The target is the beta-1,3-glucan biosynthesis protein of Pseudomonas syringae.

Target sequence: MKEASAFCKSAMPGAIKEVYANQYWVPFAHDYGGNYLGVDLDPEQRGTSGQVINFGRDEDERFVLALSMEAFVEWLVCQLESGNALIRDEDDGGRSLNIREPESYNFLDSLPVLFASQRDLPGDPA

Starting nanobody, numbered sequentially along the chain: QVQLQESGGGLVQPGGSLRLSCAASGTTRPPIVMGWYRQAPGKERELVASILLDLMTFYAESVEGRFTISRDNVKNTLYLQMNSLKPEDTAMYYCRDFMSRSWGQGTQVTVSS

Modelled complex:
Amino acid sequence: MKEASAFCKSAMPGAIKEVYANQYWVPFAHDYGGNYLGVDLDPEQRGTSGQVINFGRDEDERFVLALSMEAFVEWLVCQLESGNALIRDEDDGGRSLNIREPESYNFLDSLPVLFASQRDLPGDPA
Amino acid sequence: QVQLQESGGGLVQPGGSLRLSCAASGTTRPPIVMGWYRQAPGKERELVASILLDLMTFYAESVEGRFTISRDNVKNTLYLQMNSLKPEDTAMYYCRDFMSRSWGQGTQVTVSS
């Protein structure tokens, strides 16, 4: 639990509260393994209420995916239009979203690559 | 060439419910990303809810817990179940197919006492 702050990192400095769980994170998608995408209604000082984030059991690093739900949906549509996002049929009859290449089967595993640049943003409180 | 036709709007009292439907035609494959927008008089059109196939649903904070988006991929029909309606839900509701950027003509929902 004390080590949890090292595993609950906000990639964009000061954007997401560095806690394991938060009742004000409203999930809208999950991987059935305890990991989620959701709307953050309780951001840190530099974050935006309504920002879309990843969180969950295996999400040690969290990213701001969009500043609003609508922005996230529009971003996802752009990924689908460009071919950077693909829908794959899985053996269990389900479907998955792959962002980078046909071999990628998990959208959540793509986040550290897709959103890497936000790690470089200044943590300046002004 | 995706064509969208909404239905199910009407006049309802506060606390009531309505179910909107949007039939999609002009395509042999189900639209991948669809959604509902609404526009109240004097306001900008806003996204209410959207759905990516059967994978993800998205809701505006103002409707979370009260509205449910769903789809029937066999019928190519999108639904919006609206419960606990409030006067501020009064608007023209539009169905959208995001990939083709198509819009329906809208269906009016009026919530008044």

All structures and binding outcomes here are computed predictions, not measurements.

## Candidate 1

Is binding impaired by D54E and M56W in the binder's CDR2?

Prediction: Not at all; it's enhanced. Asp54 only grazes target Arg95, whereas the longer Glu54 forms a salt bridge with it. Met56 rests on target Ala29, and Trp56 also reaches Leu37, Phe72, Leu76, Leu97 and Phe107, apparently filling a hydrophobic pocket. Either change could drive the gain, and both enter the parent sequence.

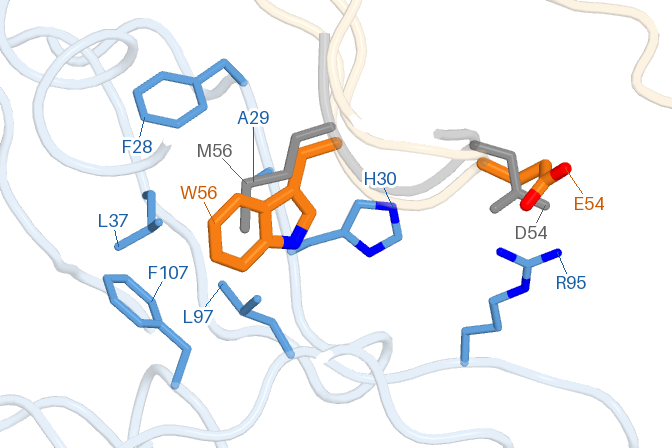
M56W and D54E (old side chains gray, new orange) beside target Ala29, Leu37, Arg95 and Phe107 (blue). Dashes in these pictures mark polar contacts in a single prediction; the text follows the consensus of the predictions, so the two can differ.

## Candidate 2

Would E54Y, W56I and F58E in CDR2 hurt binding?

Prediction: Yes, badly, and no reliable pose emerges. The changes remove the charge paired with target Arg95, shrink Trp56, and put a carboxylate where Phe58 meets target Phe28, Met69, Phe72 and Val73. Any of these could be responsible.

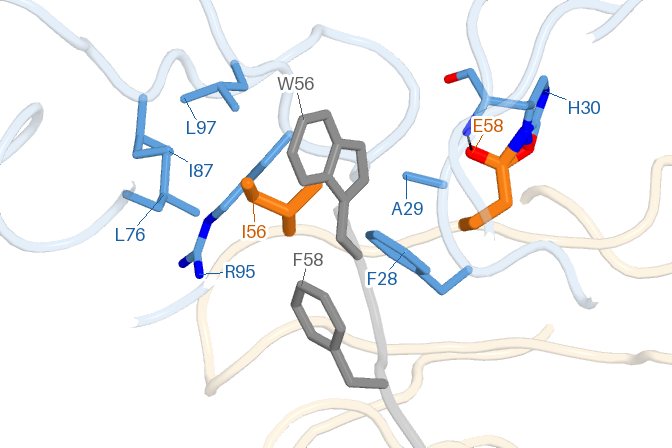
W56I and F58E near target Phe28, Ala29 and Leu76.

## Candidate 3

How does the CDR2 variant L52F bind compared with the parent sequence?

Prediction: More tightly, so it is kept. Phe52 settles against target Leu76 and Leu97, which leucine only brushes, suggesting better nonpolar packing. In CDR1, Arg29 gains a salt bridge to target Asp89, and the Pro30 backbone hydrogen-bonds to target Arg95.

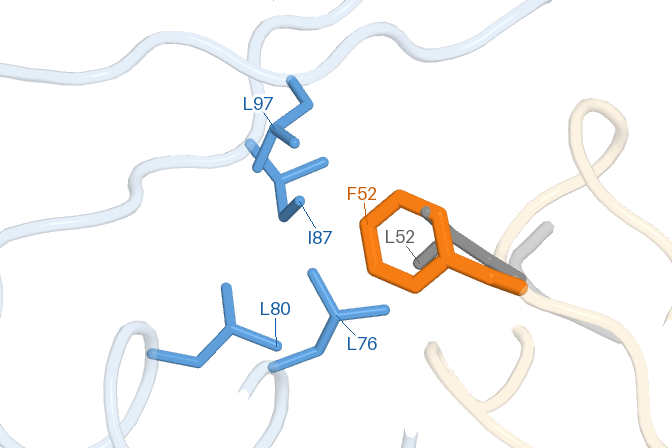
L52F among target Leu76, Leu80, Ile87 and Leu97.

## Candidate 4

What's the verdict on R29F in CDR1 with W56Q in CDR2?

Prediction: Very unfavorable: much weaker binding, with no dependable pose. Phenylalanine cannot keep Arg29's salt bridge to target Asp89, and polar glutamine probably suits Trp56's hydrophobic pocket poorly. Their effects cannot be separated.

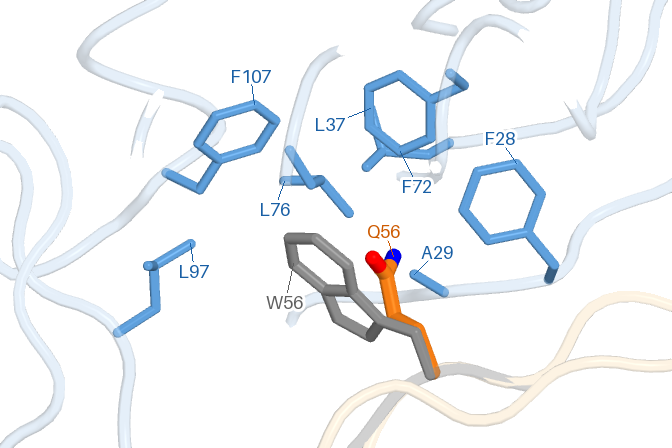
W56Q laid onto the parent pose, near target Leu37, Phe72 and Phe107.

## Candidate 5

Is binding impaired by L53F in CDR2?

Prediction: Yes, severely. Leu53 lies against target Ile87, Arg95 and Ser96, while the variant cannot be placed with confidence. A rigid ring may be too bulky for this strand surface.

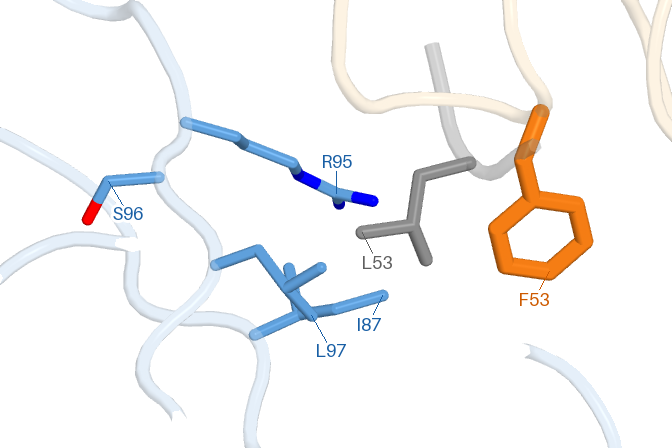
L53F beside target Ile87, Arg95 and Ser96.

## Candidate 6

Would L55M in CDR2 hurt how the binder sticks?

Prediction: No, likely no real effect. Leu55 skims target Arg95 and Ser96, whereas methionine contacts both, plus Leu97. Losing the CDR1 links to target Asp89 and Arg95 may offset that gain. The parent sequence stands.

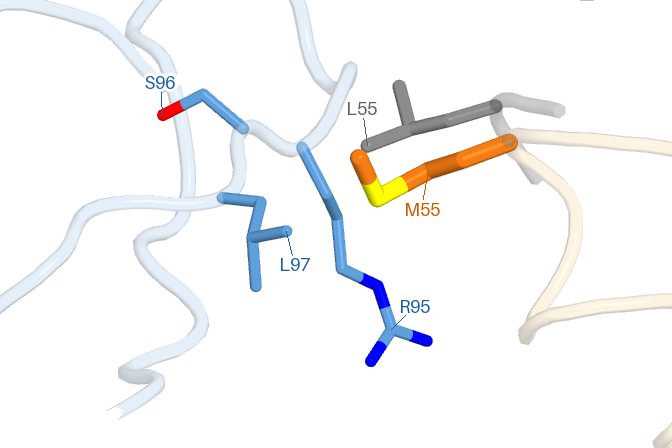
L55M alongside target Arg95, Ser96 and Leu97.

## Candidate 7

How does the CDR3 variant M99F compare with the parent sequence?

Prediction: It binds more weakly. Met99 lies on Val77 and Leu80 of a target helix, while phenylalanine meets Leu80 and charged Glu81. A flexible chain may follow the nonpolar patch better.

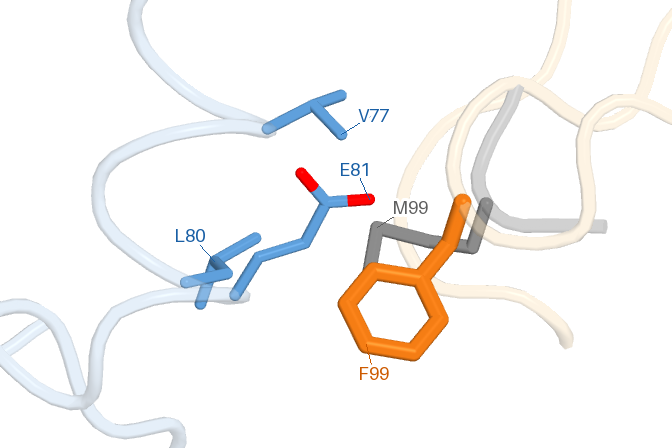
M99F against target Val77, Leu80 and Glu81.

## Candidate 8

What's the verdict on R29E in CDR1 with F58W and Y59L in CDR2?

Prediction: Favorable: stronger binding, and all three carry forward. Glu29 gives up the bridge to target Asp89 but also removes a positive charge near target Arg95. Trp58 keeps target Met69 and trades Phe28, Phe72 and Val73 for Val39. Leu59 loses tyrosine's faint touch on target Met69. Reduced repulsion may help, but the contacts do not clearly explain the gain.

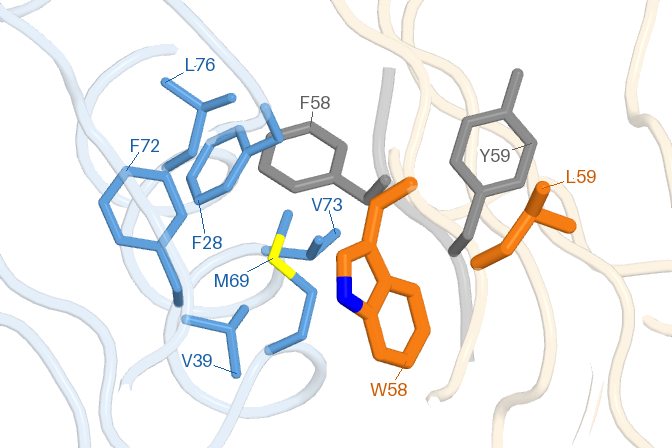
F58W and Y59L near target Phe28, Val39 and Met69.

## Candidate 9

Is binding impaired by L53H in CDR2 with F98Y in CDR3?

Prediction: Yes, impaired. His53 retains target Ile87 and Arg95, while Tyr98 keeps target Val73 and shifts from Glu74 to Val77. Both bring polar groups near nonpolar surface, which may cost more than it returns.

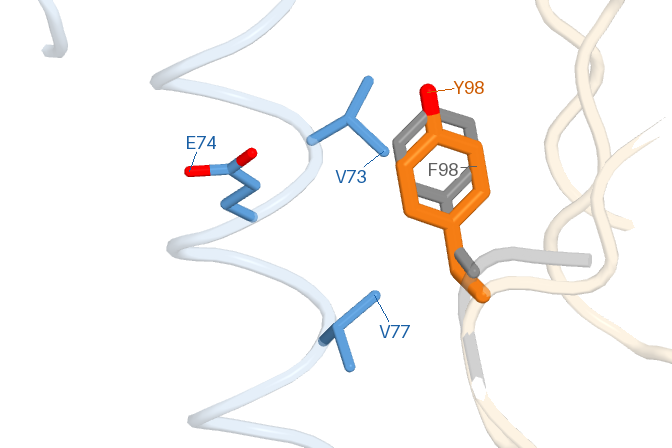
F98Y beside target Val73, Glu74 and Val77.

## Candidate 10

Would I32P in CDR1 hurt binding?

Prediction: No, it should make little difference. Both residues rest on target Ile87, so proline's nonpolar ring seems an adequate substitute. The parent sequence keeps Ile32.

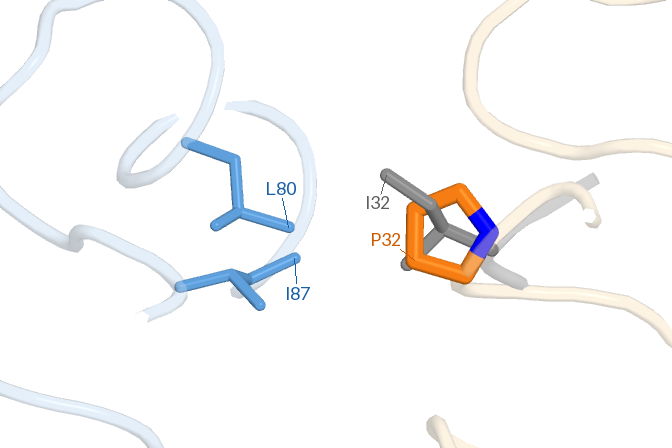
I32P near target Leu80 and Ile87.

## Candidate 11

How does the CDR3 variant F98L bind relative to the parent sequence?

Prediction: Far more weakly. Leucine keeps target Val73 but loses Glu74, and binder framework residue Tyr37 loses its hydrogen bond and packing with target Glu70. The ring may help seat the binder along this helix.

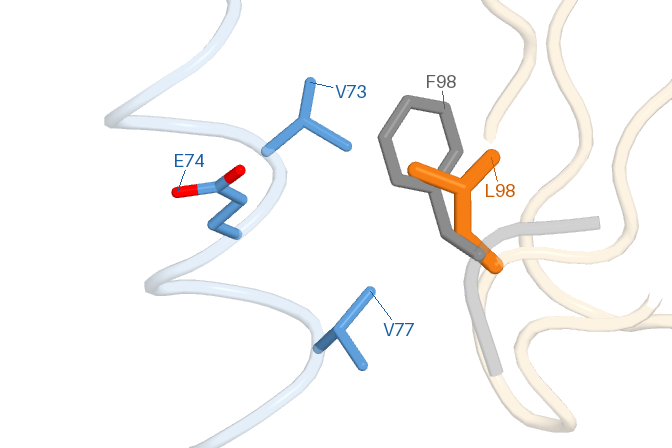
F98L facing target Val73, Glu74 and Val77.

## Candidate 12

What's the verdict on W58M in CDR2 with F98N in CDR3?

Prediction: Indifferent: no real change, and neither is kept. Asn98 hardly reaches the helix, and binder Tyr37 again loses target Glu70. However, Met58 exchanges target Val39 for Phe28, Phe72 and Val73 while holding Met69. That packing may compensate, and a ring at 98 appears dispensable in this combination.

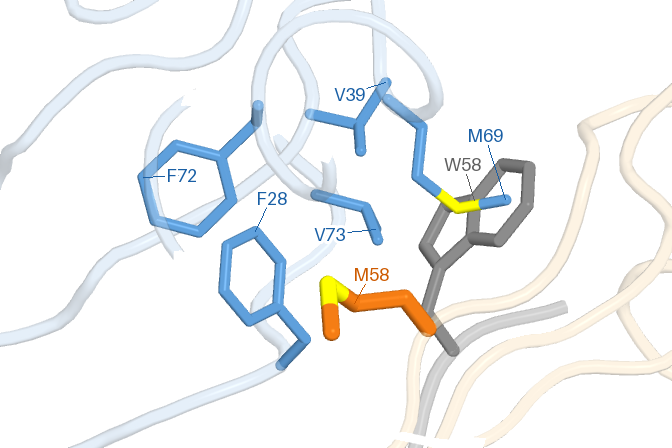
W58M among target Phe28, Val39, Met69 and Phe72.

## Candidate 13

Is binding impaired by F52Y in CDR2?

Prediction: Yes, greatly, leaving no trustworthy pose. Phe52 sits among target Leu76, Ile87 and Leu97. Tyrosine adds only a hydroxyl, which probably crowds this site or is buried without a hydrogen-bond partner.

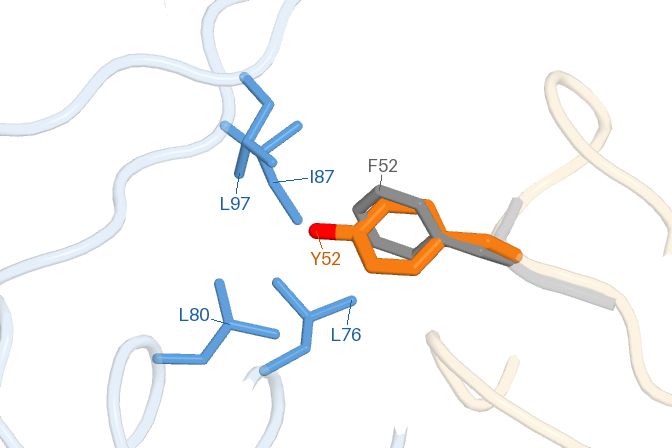
F52Y laid onto the parent pose, beside target Leu76, Ile87 and Leu97.

## Candidate 14

Would F52Q and L55V in CDR2, with F98M in CDR3, hurt binding?

Prediction: Yes, heavily, and the pose becomes uncertain. Glutamine brings polarity to Phe52's hydrophobic site, valine shortens the side chain on target Arg95, and methionine replaces the ring on target Val73 and Glu74. No single change can be blamed.

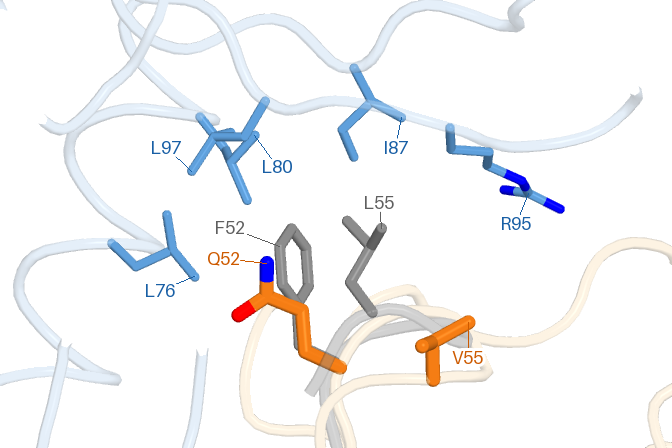
F52Q and L55V laid onto the parent pose, near target Leu76, Ile87 and Arg95.

## Candidate 15

How does the CDR2 variant with F52V and L55R compare with the parent sequence?

Prediction: It binds more tightly, and both changes are kept. Val52 holds target Leu76 but loses Ile87 and Leu97. Where Leu55 leans on target Arg95, Arg55 hydrogen-bonds to target Tyr32. The backbones of binder Pro30 and Pro31 also gain hydrogen bonds to Arg95. These polar links may outweigh the lost packing, though neither change is tested alone.

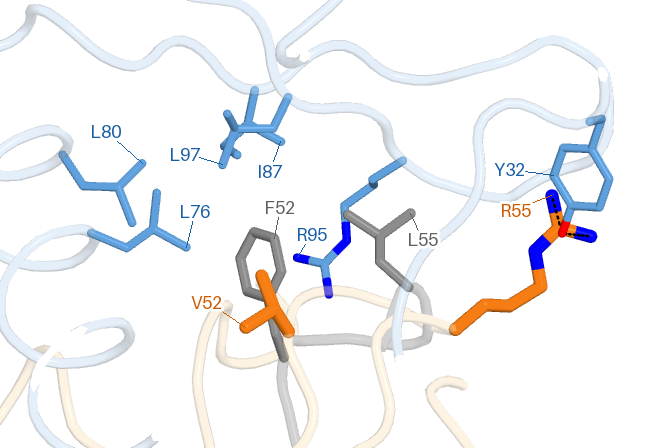
F52V and L55R with target Tyr32, Leu76 and Arg95.

## Candidate 16

What's the verdict on P31D and I32L in CDR1 with V52L in CDR2?

Prediction: Unfavorable: weaker binding. Binder residues 30 and 31 lose their backbone bonds to target Arg95, Leu32 loosens from target Ile87, and Leu52 moves from target Leu76 to Phe72 and Val73. Losing proline's rigidity may unsettle CDR1, but all three could contribute.

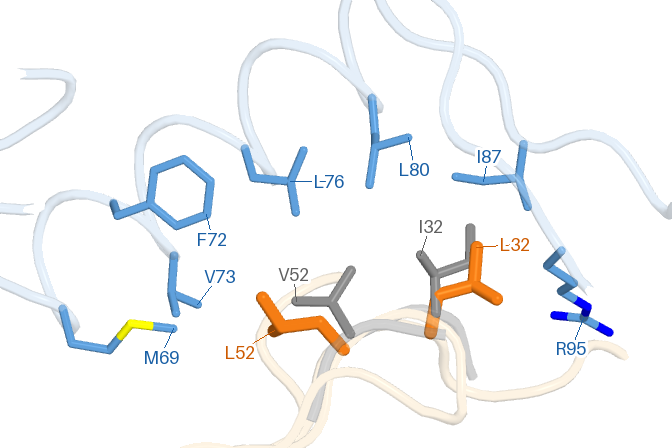
V52L and I32L near target Phe72, Val73, Leu76 and Ile87.

## What the target wants

Candidate 15 is the best overall and is predicted to bind far better than the starting nanobody. It carries R29E, L52V, D54E, L55R, M56W, F58W and Y59L.

Final sequence: QVQLQESGGGLVQPGGSLRLSCAASGTTEPPIVMGWYRQAPGKERELVASIVLERWTWLAESVEGRFTISRDNVKNTLYLQMNSLKPEDTAMYYCRDFMSRSWGQGTQVTVSS

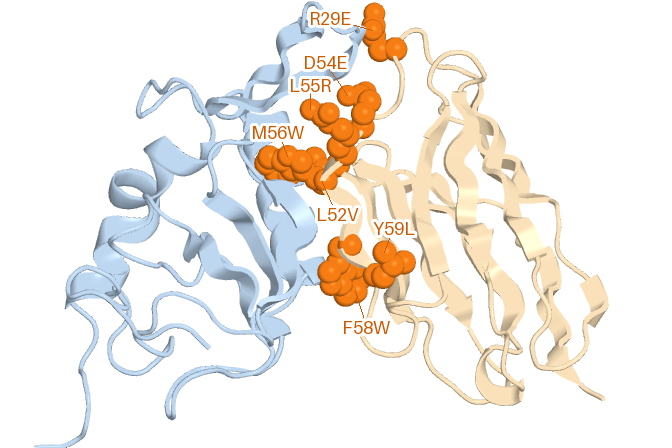
The final complex, with the target pale blue, the binder pale orange and side chains that differ from the start as orange spheres.

The predictions favor a hydrophobic CDR2 core: Trp56 against target Phe28, Ala29, Leu37, Phe72 and Phe107, a sizable nonpolar residue at 58 by target Met69, a nonpolar one at 52 by target Leu76, and Leu53 on target Ile87.

Around that core they favor polar partners. Binder Glu54 and the Pro30 and Pro31 backbones hold target Arg95, while binder Arg55, Tyr37 and Arg101 meet target Tyr32, Glu70 and Glu81, respectively. Binder Phe98 and Met99 cover the helix's nonpolar face.

The clearest changes to avoid are tyrosine at 52, phenylalanine at 53 or 99, and leucine at 98, each predicted to weaken binding alone. Shrinking Trp56, charging position 58 and replacing Pro31 also look risky, although that evidence comes only from combined changes.